# Fitting an antibody to the helices and strand of a DUF3783 protein

One glutamate stands out on the surface of this target, a DUF3783 domain-containing protein from Eubacteriales. It projects from a helix and, in the starting model, accepts hydrogen bonds from both the backbone and the side chains of an antibody's CDR-H3 loop. Nearby lie a strand flanked by hydrophobic residues and another helix rich in charges.

Target sequence: MELVLYYHPLPLADPSRLRSILAAHGAELRVVSHPQLCRPLGELAGLSGLSVPPSAREYPRPAEPVMVFCGFSRERLDTVLDAFKACGAPAALKAVLTATNQSWSLSRLADELQAERAEIARSLQGGK

Starting antibody Fv: VH: QVQLVQSGAEVKKPGSSVKVSCKASGGTFYNIDISWVRQAPGQGLEYLGYIQPYNGEARYNQKFKGRVTITADKSTSTAYMELSSLRSEDTAVYYCARGSLLLQYSGPFAYWGQGTMVTVSS VL: DVVMTQSPLSLPVTLGQPASISCRSSQSLVNSRGNTYLYWFQQRPGQSPRRLIQKVSNRYSGVPDRFSGSGSGTDFTLKISRVEAEDVGVYYCMQDSDYPYTFGQGTKLEIK

Predicted complex (target, then binder):
């Protein structure tokens, strides 16, 4: 099943536009709330059989929207991302659910994505 | 901070083997496949294969199947590439690389190790 | 394997002038869903390669807009509208439409 986990830091943000775009492509949108930020991504995506010990490290709440794409093939992912671009979907940190990160919280994922974005930006600067 | 740090340069005799390590830092080791690419002196890039660190499954470029082995050690966040039956044509810089967690930077080779020079000479 | 052929292999350019690099594949890179997985990489002297462009024409974030990609099917082009000193290096095309990844031979860009 093709599913997008969606978190927005602003409680009044309306997910209905994103849900409509995904539904037109046969995919589900599942909203992640503030209390769910500490739960494993795999649990939020409905995966079973997770055995995840509690993390000792706390991560800050994400300050920007986050999307986690679950169960998409590369081709299906490209199709949906093109649809988002064509319809002017709002910006978000975007990642794919993997066997490794399914045990992470959404807060941890967002922290790792932000760190990676910063590293990519640094590596693309050619000068001192 | 995401980094891929490779083992140091090696000089090997023909017929021997080499094992190059690639240690990931920054907690991203198991997120995305780790790939290996080589570059002979004055030549272009050549893909060897990848491993999924989570489950240890590897897939190889068929040109190197039988001589290359790619493995991963979860406990040390380290991937390894071993090339056997070395020839002078295997003299090259060997790179590890991985993709990005960020979907807008999708595709392989977002982060590269510093490279490991392997020289095969008698 | 898909063979990727670049031309020219050596490209001396005057600072501030345009540069154009051609890449040809031995088979169409358009997959059954209409996507074309053609990439461009840059390798500056003494450095590891880095990604410039994905899917023919989409620049990665932080890549200057003087770099542009175009093409379809089997014929692709990387253009630099005005070459700067930092653009010195080797440029590779790569395909990801058919496993394994294969690269072009590289085009060495030098300042005259």
């Amino acid at each position: 099943m093709e599913l997008v986990l969606y978190y927005h830091p602003l409680p009044l943000a309306d997910p209905s536009r994103l849900r409509s775009i995904l539904a037109a492509h046969g995919a589900e949108l599942r909203v992640v709330s503030h209390p769910q930020l500490c739960r494993p991504l795999g649990e939020l995506a409905g995966l079973s059989g997770l055995s995840v010990p509690p993390s000792a490290r706390e991560y800050p709440r994400p300050a920007e929207p986050v999307m986690v794409f679950c169960g998409f093939s590369r081709e299906r992912l490209d199709t949906v991302l093109d649809a988002f671009k064509a319809c002017g979907a709002p910006a978000a940190l975007k990642a794919v659910l993997t066997a490794t990160n399914q045990s992470w919280s959404l807060s941890r994922l967002a922290d790792e994505l932000q760190a990676e974005r910063a590293e990519i930006a640094r590596s693309l600067q050619g000068g001192k | 901070q995401v980094q891929l740090v490779q083992s140091g340069a090696e000089v090997k005799k023909p017929g021997s083997s080499v094992k190059v390590s690639c240690k990931a830092s920054g907690g991203t080791f198991y997120n995305i496949d780790i790939s290996w690419v080589r570059q002979a002196p004055g030549q272009g890039l050549e893909y060897l294969g990848y491993i999924q660190p989570y489950n240890g499954e590897a897939r190889y470029n068929q040109k190197f199947k039988g001589r290359v082995t790619i493995t991963a050690d979860k406990s040390t966040s380290t991937a390894y590439m071993e090339l056997s039956s070395l020839r002078s044509e295997d003299t090259a810089v060997y790179y590890c690389a991985r993709g990005s967690l960020l979907l807008q930077y999708s595709g392989p080779f977002a982060y590269w190790g510093q490279g490991t020079m392997v020289t095969v000479s008698s | 394997d898909v063979v990727m052929t670049q031309s020219p292999l050596s490209l001396p350019v005057t600072l501030g002038q345009p540069a154009s690099i051609s890449c040809r594949s031995s088979q169409s890179l358009v997959n059954s869903r209409g996507n074309t997985y053609l990439y461009w990489f840059q390798q500056r002297p003494g450095q590891s390669p880095r990604r410039l462009i994905q899917k023919v024409s989409n620049r990665y974030s932080g890549v200057p807009d003087r770099f542009s990609g175009s093409g379809s099917g089997t014929d692709f082009t990387l253009k630099i509208s005005r070459v700067e000193a930092e653009d010195v290096g080797v440029y590779y095309c790569m395909q990801d439409s058919d496993y394994p990844y294969t690269f072009g031979q590289g085009t060495k860009l030098e300042i005259k």

All structures here are computed, and every outcome comes from how a structure prediction model rates the interface, with no experiment to back it up. Antibody residues carry H: or L: for the heavy or light chain and are numbered sequentially along each chain, while target residues have no prefix. Each mutant is built on and compared with the reference, the best design up to that point.

## 1. Two positions in CDR-H3

H:Gly99Pro/H:Tyr105Val is a poorer predicted binder than the starting design. In the reference, H:Tyr105 rests against Ile120 and H:Gly99 grazes Glu116, but the mutant cannot be placed reliably. Proline may constrain the loop, or valine may be too short to reach Ile120.

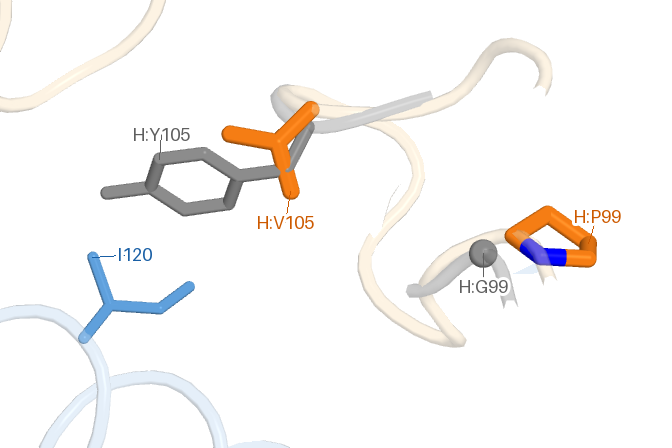
H:Gly99Pro/H:Tyr105Val near Ile120, with old side chains in gray, new ones in orange and target residues in blue. These views use one predicted model apiece and draw its polar contacts as dashes; the text follows the consensus of the predictions, so the two can differ.

## 2. CDR-H3 and the light framework

With H:Tyr105Asn/L:Gln54Tyr, computed binding goes down. A small polar residue replaces the ring that covered Ile120, and a bulky one enters a framework position that had no stable target contact. The resulting complex is uncertain. Losing H:Tyr105 is again a plausible cause, though it is not isolated.

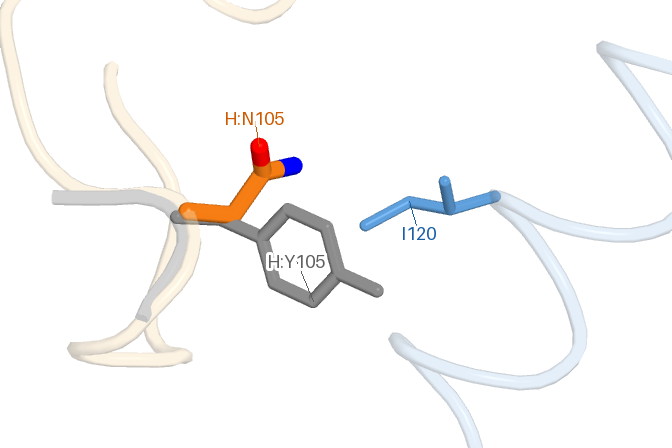
H:Tyr105Asn beside the target's Ile120.

## 3. Lysine in the middle of CDR-H3

Predicted affinity is lower for H:Leu103Lys. The leucine nestles among Phe69, Leu77, Leu81, Lys94 and Val96, while its backbone hydrogen bonds to that of Lys94 on the strand. The model finds no convincing arrangement for the mutant, probably because a positive charge is costly to bury in this greasy patch next to another lysine.

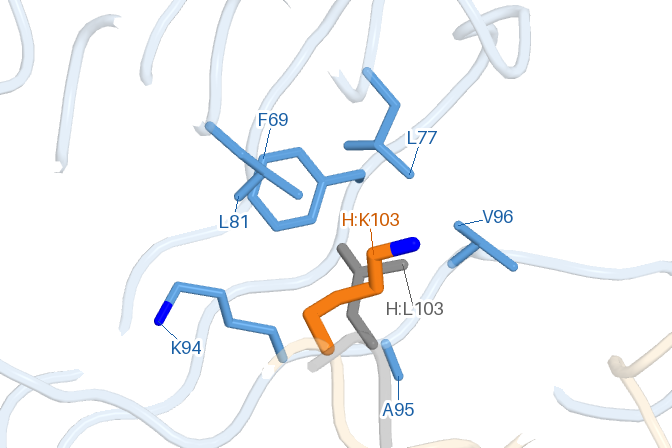
H:Leu103Lys among Phe69, Leu77, Leu81, Lys94, Ala95 and Val96.

## 4. Two tyrosines and an asparagine

The modelled interface deteriorates with H:Tyr111Trp/L:Tyr37Thr/L:Asn58Glu. Both tyrosines combine packing with a hydrogen bond to an acid, H:Tyr111 to Glu116 and L:Tyr37 to Asp78, whereas L:Asn58 only brushes Lys85. That makes the tyrosine replacements the likelier culprits, but there is no dependable mutant structure to confirm it.

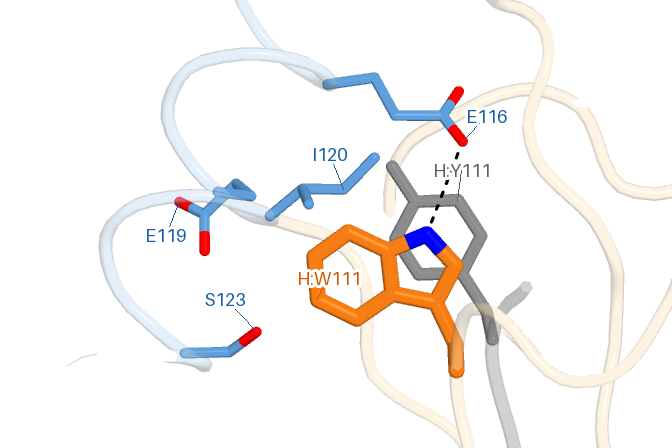
H:Tyr111Trp with Glu116, Glu119, Ile120 and Ser123.

## 5. Shorter side chains on both chains

H:Leu103Val/L:Tyr37Thr has lower predicted affinity, and its position on the target is unresolved. Valine shortens the side chain in the hydrophobic patch, and threonine removes the CDR-L1 ring that lay against Arg74 and Asp78. This pair alone cannot show which matters more.

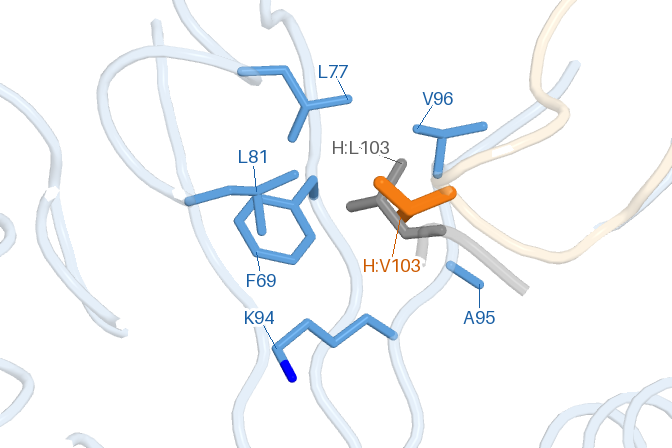
H:Leu103Val facing Phe69, Leu77, Leu81 and Lys94 to Val96.

## 6. Serine in CDR-L1

L:Asn31Ser is a better predicted binder and becomes the reference. The asparagine hardly met Glu75, while the serine hydrogen bonds to it, suggesting that a short hydroxyl side chain suits the distance to this carboxylate. A hydrogen bond also appears on the other chain, between H:Asn31 and Thr98.

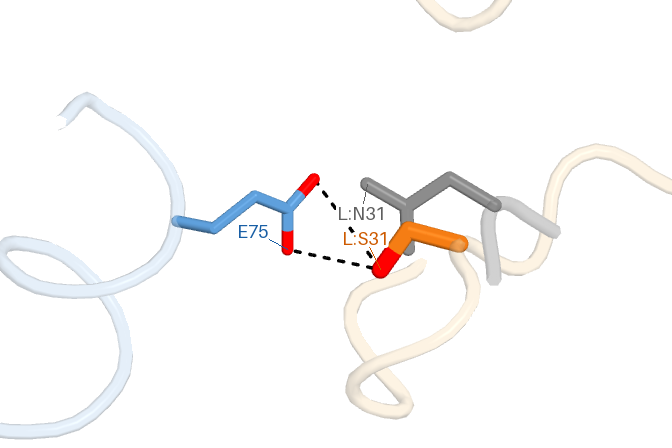
L:Asn31Ser next to Glu75.

## 7. Changes across three loops

Computed binding goes down with H:Tyr30Ser/H:Ser100Lys/L:Arg33Gln. H:Ser30 gives up the tyrosine's contact with Thr100. H:Lys100 trades the serine's hydrogen bond to Glu116 for packing against Glu116 and Ile120, and H:Tyr111 loses its own packing on both, as though crowded out.

There are local gains: L:Gln33 removes a positive charge near Arg76 and hydrogen bonds to Thr79, and the H:Leu102 backbone bonds to Glu116. They apparently fall short of offsetting the losses.

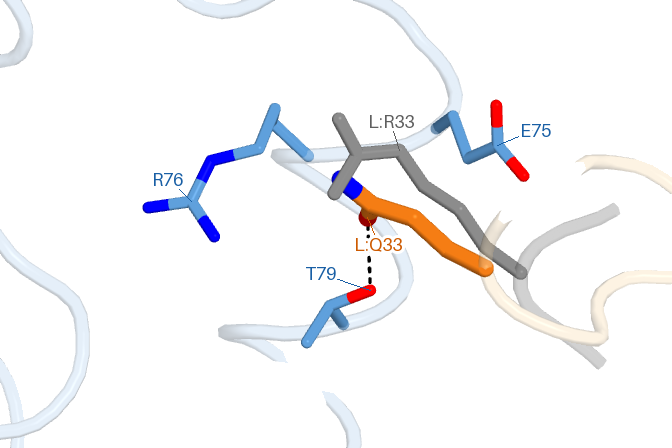
L:Arg33Gln with Glu75, Arg76 and Thr79.

## 8. Valine paired with histidine

The modelled interface improves with H:Leu103Val/L:Asn35His, and both mutations are carried forward. Valine keeps the backbone bond to Lys94 and touches Leu81, Lys94 and Ala95, although it no longer reaches Phe69, Leu77 or Val96. In CDR-L1, histidine swaps the asparagine's hydrogen bond to Glu75 for one to Thr79 and lies across Glu75, Asp78 and Thr79. L:Ser31 gains packing against Glu75, while L:Lys55 loses a salt bridge to Asp82.

Neither mutation earns the credit alone. Valine is at least tolerated here, which points to L:Tyr37Thr as the likelier problem in mutant 5.

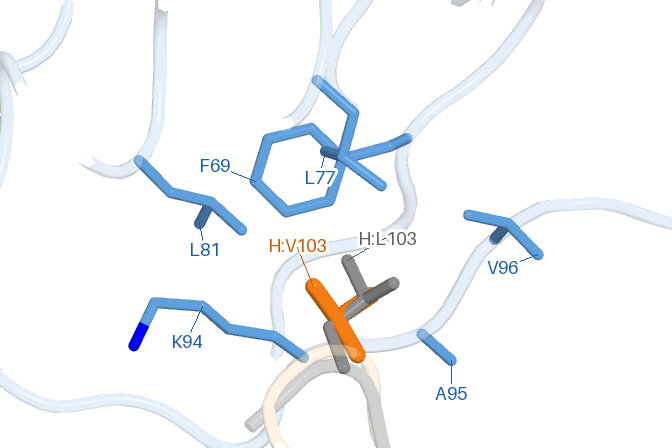
H:Leu103Val surrounded by Phe69, Leu77, Leu81, Lys94, Ala95 and Val96.

## 9. Larger rings and a neutral amide

H:Leu101Tyr/H:Tyr111Trp/L:Asp96Gln makes a poorer predicted binder. H:Tyr101 still meets Trp104 but lacks the leucine's packing against Leu113 and Glu116. H:Trp111 stays on Glu119 and Ile120 and lets go of Glu116. In CDR-L3, glutamine retains the backbone hydrogen bond to Arg74 but, being uncharged, cannot keep the salt bridge. Any of these losses could contribute.

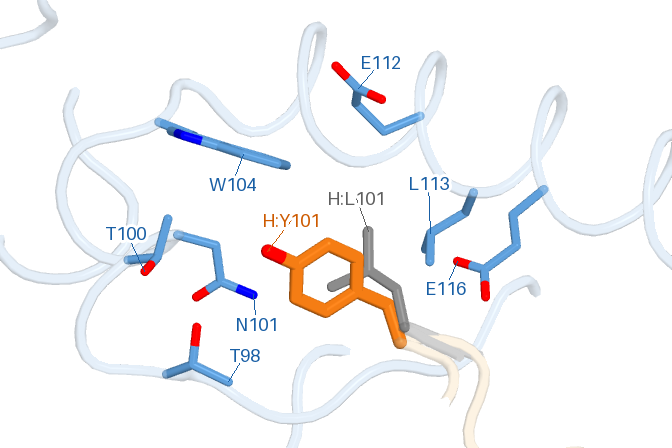
H:Leu101Tyr near Trp104, Glu112, Leu113 and Glu116.

## 10. Isoleucine in CDR-L1

With L:His35Ile, predicted affinity is lower. Isoleucine still sits against Glu75 and Asp78, but both the packing and the hydrogen bond with Thr79 disappear. New links from L:Lys55 to Asp82 and L:Asn58 to Lys85 do not compensate. This polar stretch of helix seems to prefer a side chain that can hydrogen bond.

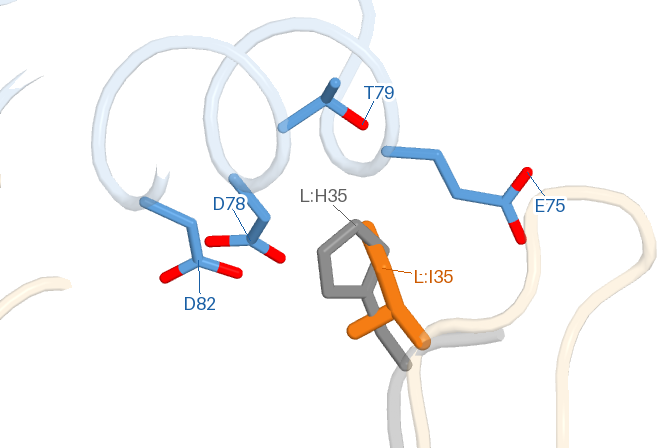
L:His35Ile against Glu75, Asp78, Thr79 and Asp82.

## 11. An extra methyl in CDR-L2

L:Ser61Thr leaves computed binding about the same and is not kept. Serine skims Leu124 and threonine skims Ile120, so a conservative swap at this edge of the interface probably has little to act on.

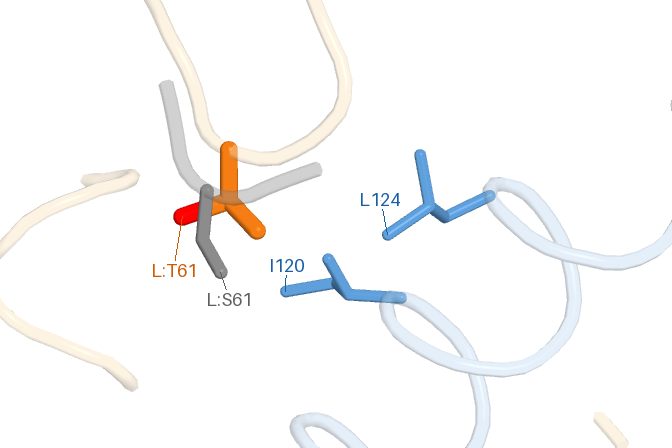
L:Ser61Thr near Ile120 and Leu124.

## 12. An acid in CDR-H3

Predicted affinity is higher with H:Gln104Asp, which joins the reference. The glutamine had no consistent partner, whereas aspartate forms a salt bridge with Lys94, whose backbone is already held by H:Val103. The charge pair likely explains the gain, which comes despite L:Tyr37 losing its packing against Glu75.

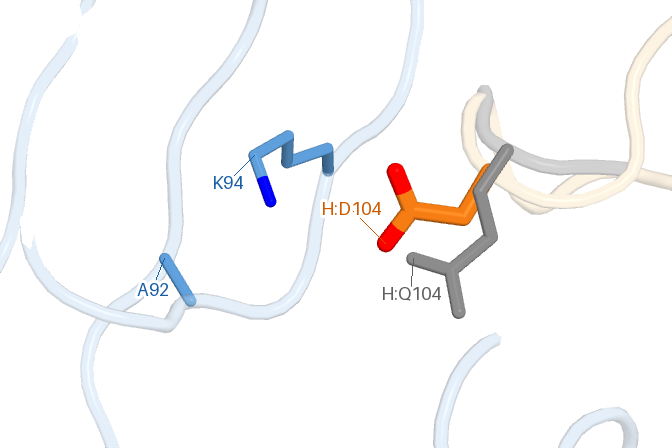
H:Gln104Asp beside Ala92 and Lys94.

## 13. Three positions along CDR-H3

For H:Ser100Gly/H:Asp104Gln/H:Ala110Gln, computed binding goes up. This becomes the reference, so glutamine returns at H:104 and the Lys94 salt bridge goes. Glycine gives up the serine's hydrogen bond to Glu116, and H:Gln110 makes only glancing contact with Ile120.

Elsewhere, the H:Leu102 backbone gains a bond to Glu116 and L:Tyr37 regains Glu75. Hydrogen bonds from H:Tyr30 to Thr100 and H:Asn31 to Thr98 are lost, as is the packing of H:Leu101 against Glu116. These contacts do not readily explain the improvement, though glycine may let the loop settle more comfortably.

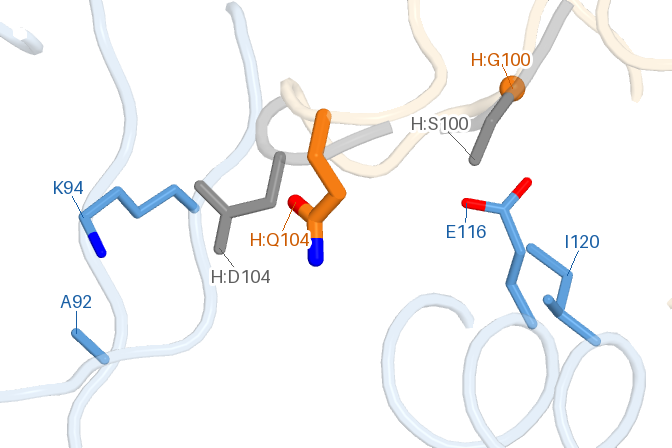
H:Ser100Gly/H:Asp104Gln with Ala92, Lys94, Glu116 and Ile120.

## 14. Tyrosine and arginine in CDR-H3

H:Val103Tyr/H:Tyr111Arg is a far poorer predicted binder. H:Tyr103 keeps the backbone bond to Lys94, reaches Leu77, Leu81 and Val96, and hydrogen bonds to Asp78. H:Arg111 leaves Glu116 for a salt bridge with Glu119, which also gains a bond from the H:Val2 backbone. The new contacts give little sign of so large a drop. Losing the hold of H:Tyr111 on Glu116 may be responsible, as may strain from the large ring at H:103.

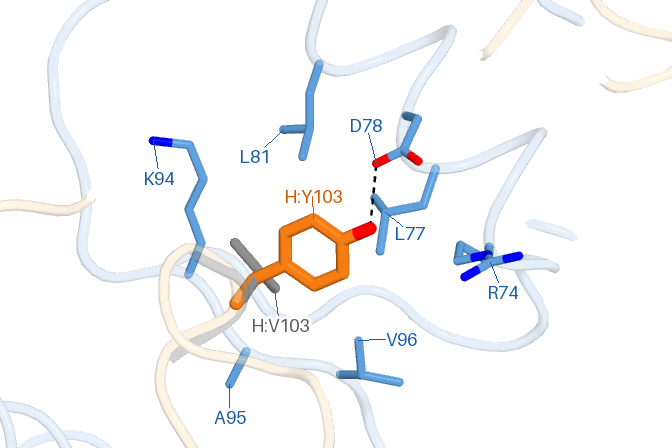
H:Val103Tyr among Leu77, Asp78, Leu81, Lys94 and Val96.

## 15. Lysine facing the glutamate

Computed binding goes down sharply with H:Gly100Lys. The lysine lies against Glu116 without forming a salt bridge, and the hydrogen bond from H:Tyr111 to Glu116 is lost. Mutant 7 also disturbed H:Tyr111, and this single change suggests why: a long side chain at H:100 gets in the way, even with a complementary charge.

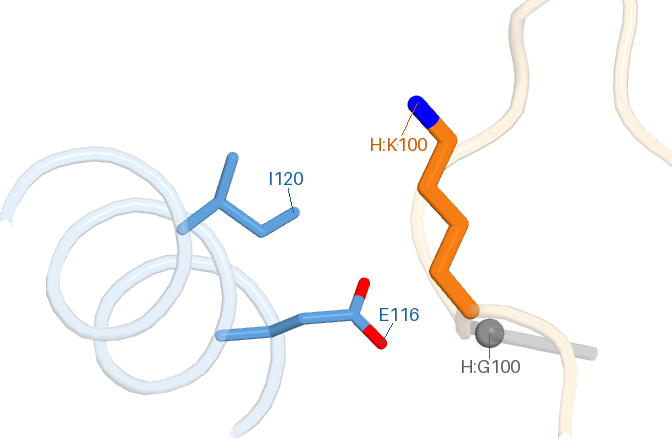
H:Gly100Lys next to Glu116 and Ile120.

## 16. A tyrosine and two aspartates

Predicted affinity is much lower for H:Ile32Tyr/L:Ser31Asp/L:Tyr99Asp, and no trustworthy complex emerges. Of the original residues, only L:Ser31 steadily contacts the target, and an aspartate there would probably repel its partner, Glu75. The other two mutations could disturb the antibody's own loop packing.

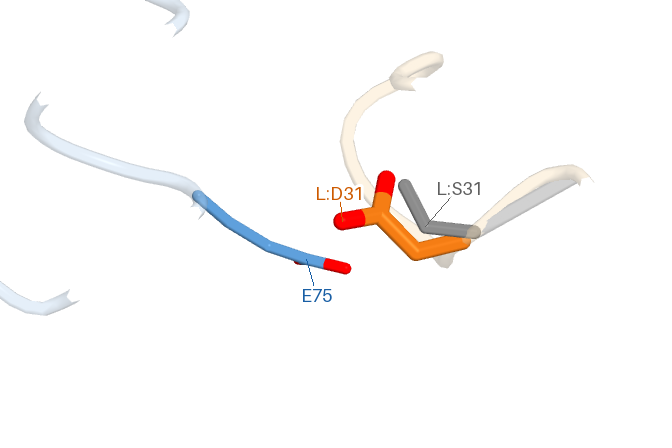
L:Ser31Asp near Glu75, with the mutant overlaid on the reference's pose.

## 17. Exchanging basic residues in CDR-L1

With L:Arg33Lys, predicted affinity is essentially unchanged, and the arginine stays. Lysine keeps the contact with Glu75 but loses both the packing against Arg76 and the close approach to its like charge. The two effects may cancel, or both may be small.

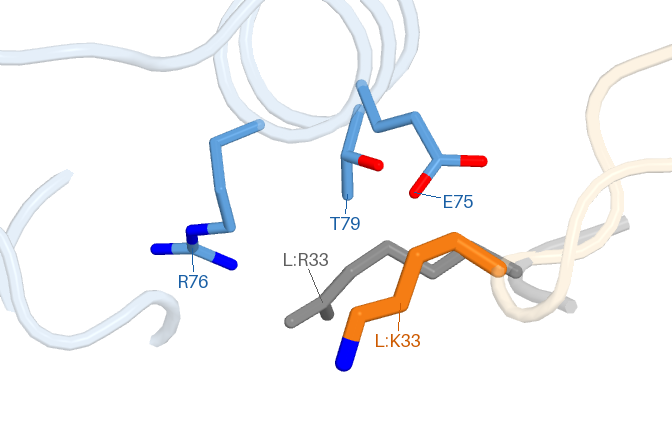
L:Arg33Lys alongside Glu75, Arg76 and Thr79.

## What this target wants from a binder

The best design is mutant 13, a far better predicted binder than the start. It carries H:Ser100Gly/H:Leu103Val/H:Ala110Gln and L:Asn31Ser/L:Asn35His.

Final antibody Fv: VH: QVQLVQSGAEVKKPGSSVKVSCKASGGTFYNIDISWVRQAPGQGLEYLGYIQPYNGEARYNQKFKGRVTITADKSTSTAYMELSSLRSEDTAVYYCARGGLLVQYSGPFQYWGQGTMVTVSS VL: DVVMTQSPLSLPVTLGQPASISCRSSQSLVSSRGHTYLYWFQQRPGQSPRRLIQKVSNRYSGVPDRFSGSGSGTDFTLKISRVEAEDVGVYYCMQDSDYPYTFGQGTKLEIK

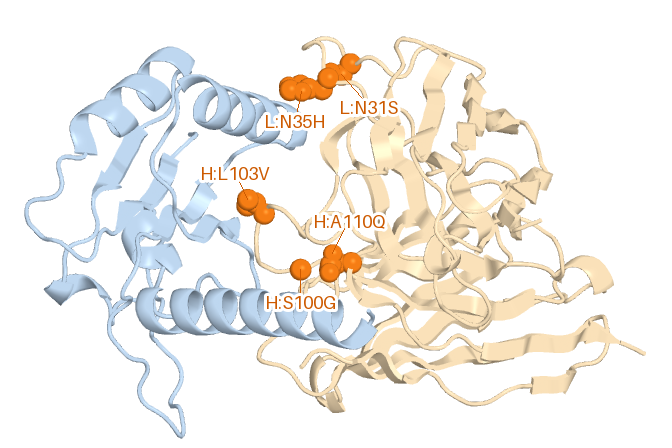
The whole final complex, with the target in pale blue, the antibody in pale orange and side chains that differ from the start as orange spheres.

The predictions favor a largely hydrophobic CDR-H3, with H:Leu101 on Trp104, H:Leu102 on Leu113 and Arg117, and H:Tyr105 on Ile120. Glu116 is best served by hydrogen bonds from the loop backbone and H:Tyr111, with a small residue at H:100. At H:103, they favor a modest aliphatic side chain whose backbone pairs with Lys94. An acid at H:104 helps as a single change, although the best design does without it.

On the light chain, the predictions favor hydrogen bond donors along the charged helix: L:Ser31 for Glu75, L:His35 for Thr79 and L:Tyr37 for Asp78. Salt bridges from L:Lys55 to Asp78 and L:Asp96 to Arg74 accompany them, while L:33 and L:61 tolerate conservative swaps.

The clearest things to avoid are lysine at H:100 or H:103 and isoleucine at L:35. The predictions also disfavor an acid facing Glu75 and the replacement of H:Tyr105, H:Tyr111 or L:Tyr37, though that evidence comes only from combined mutations.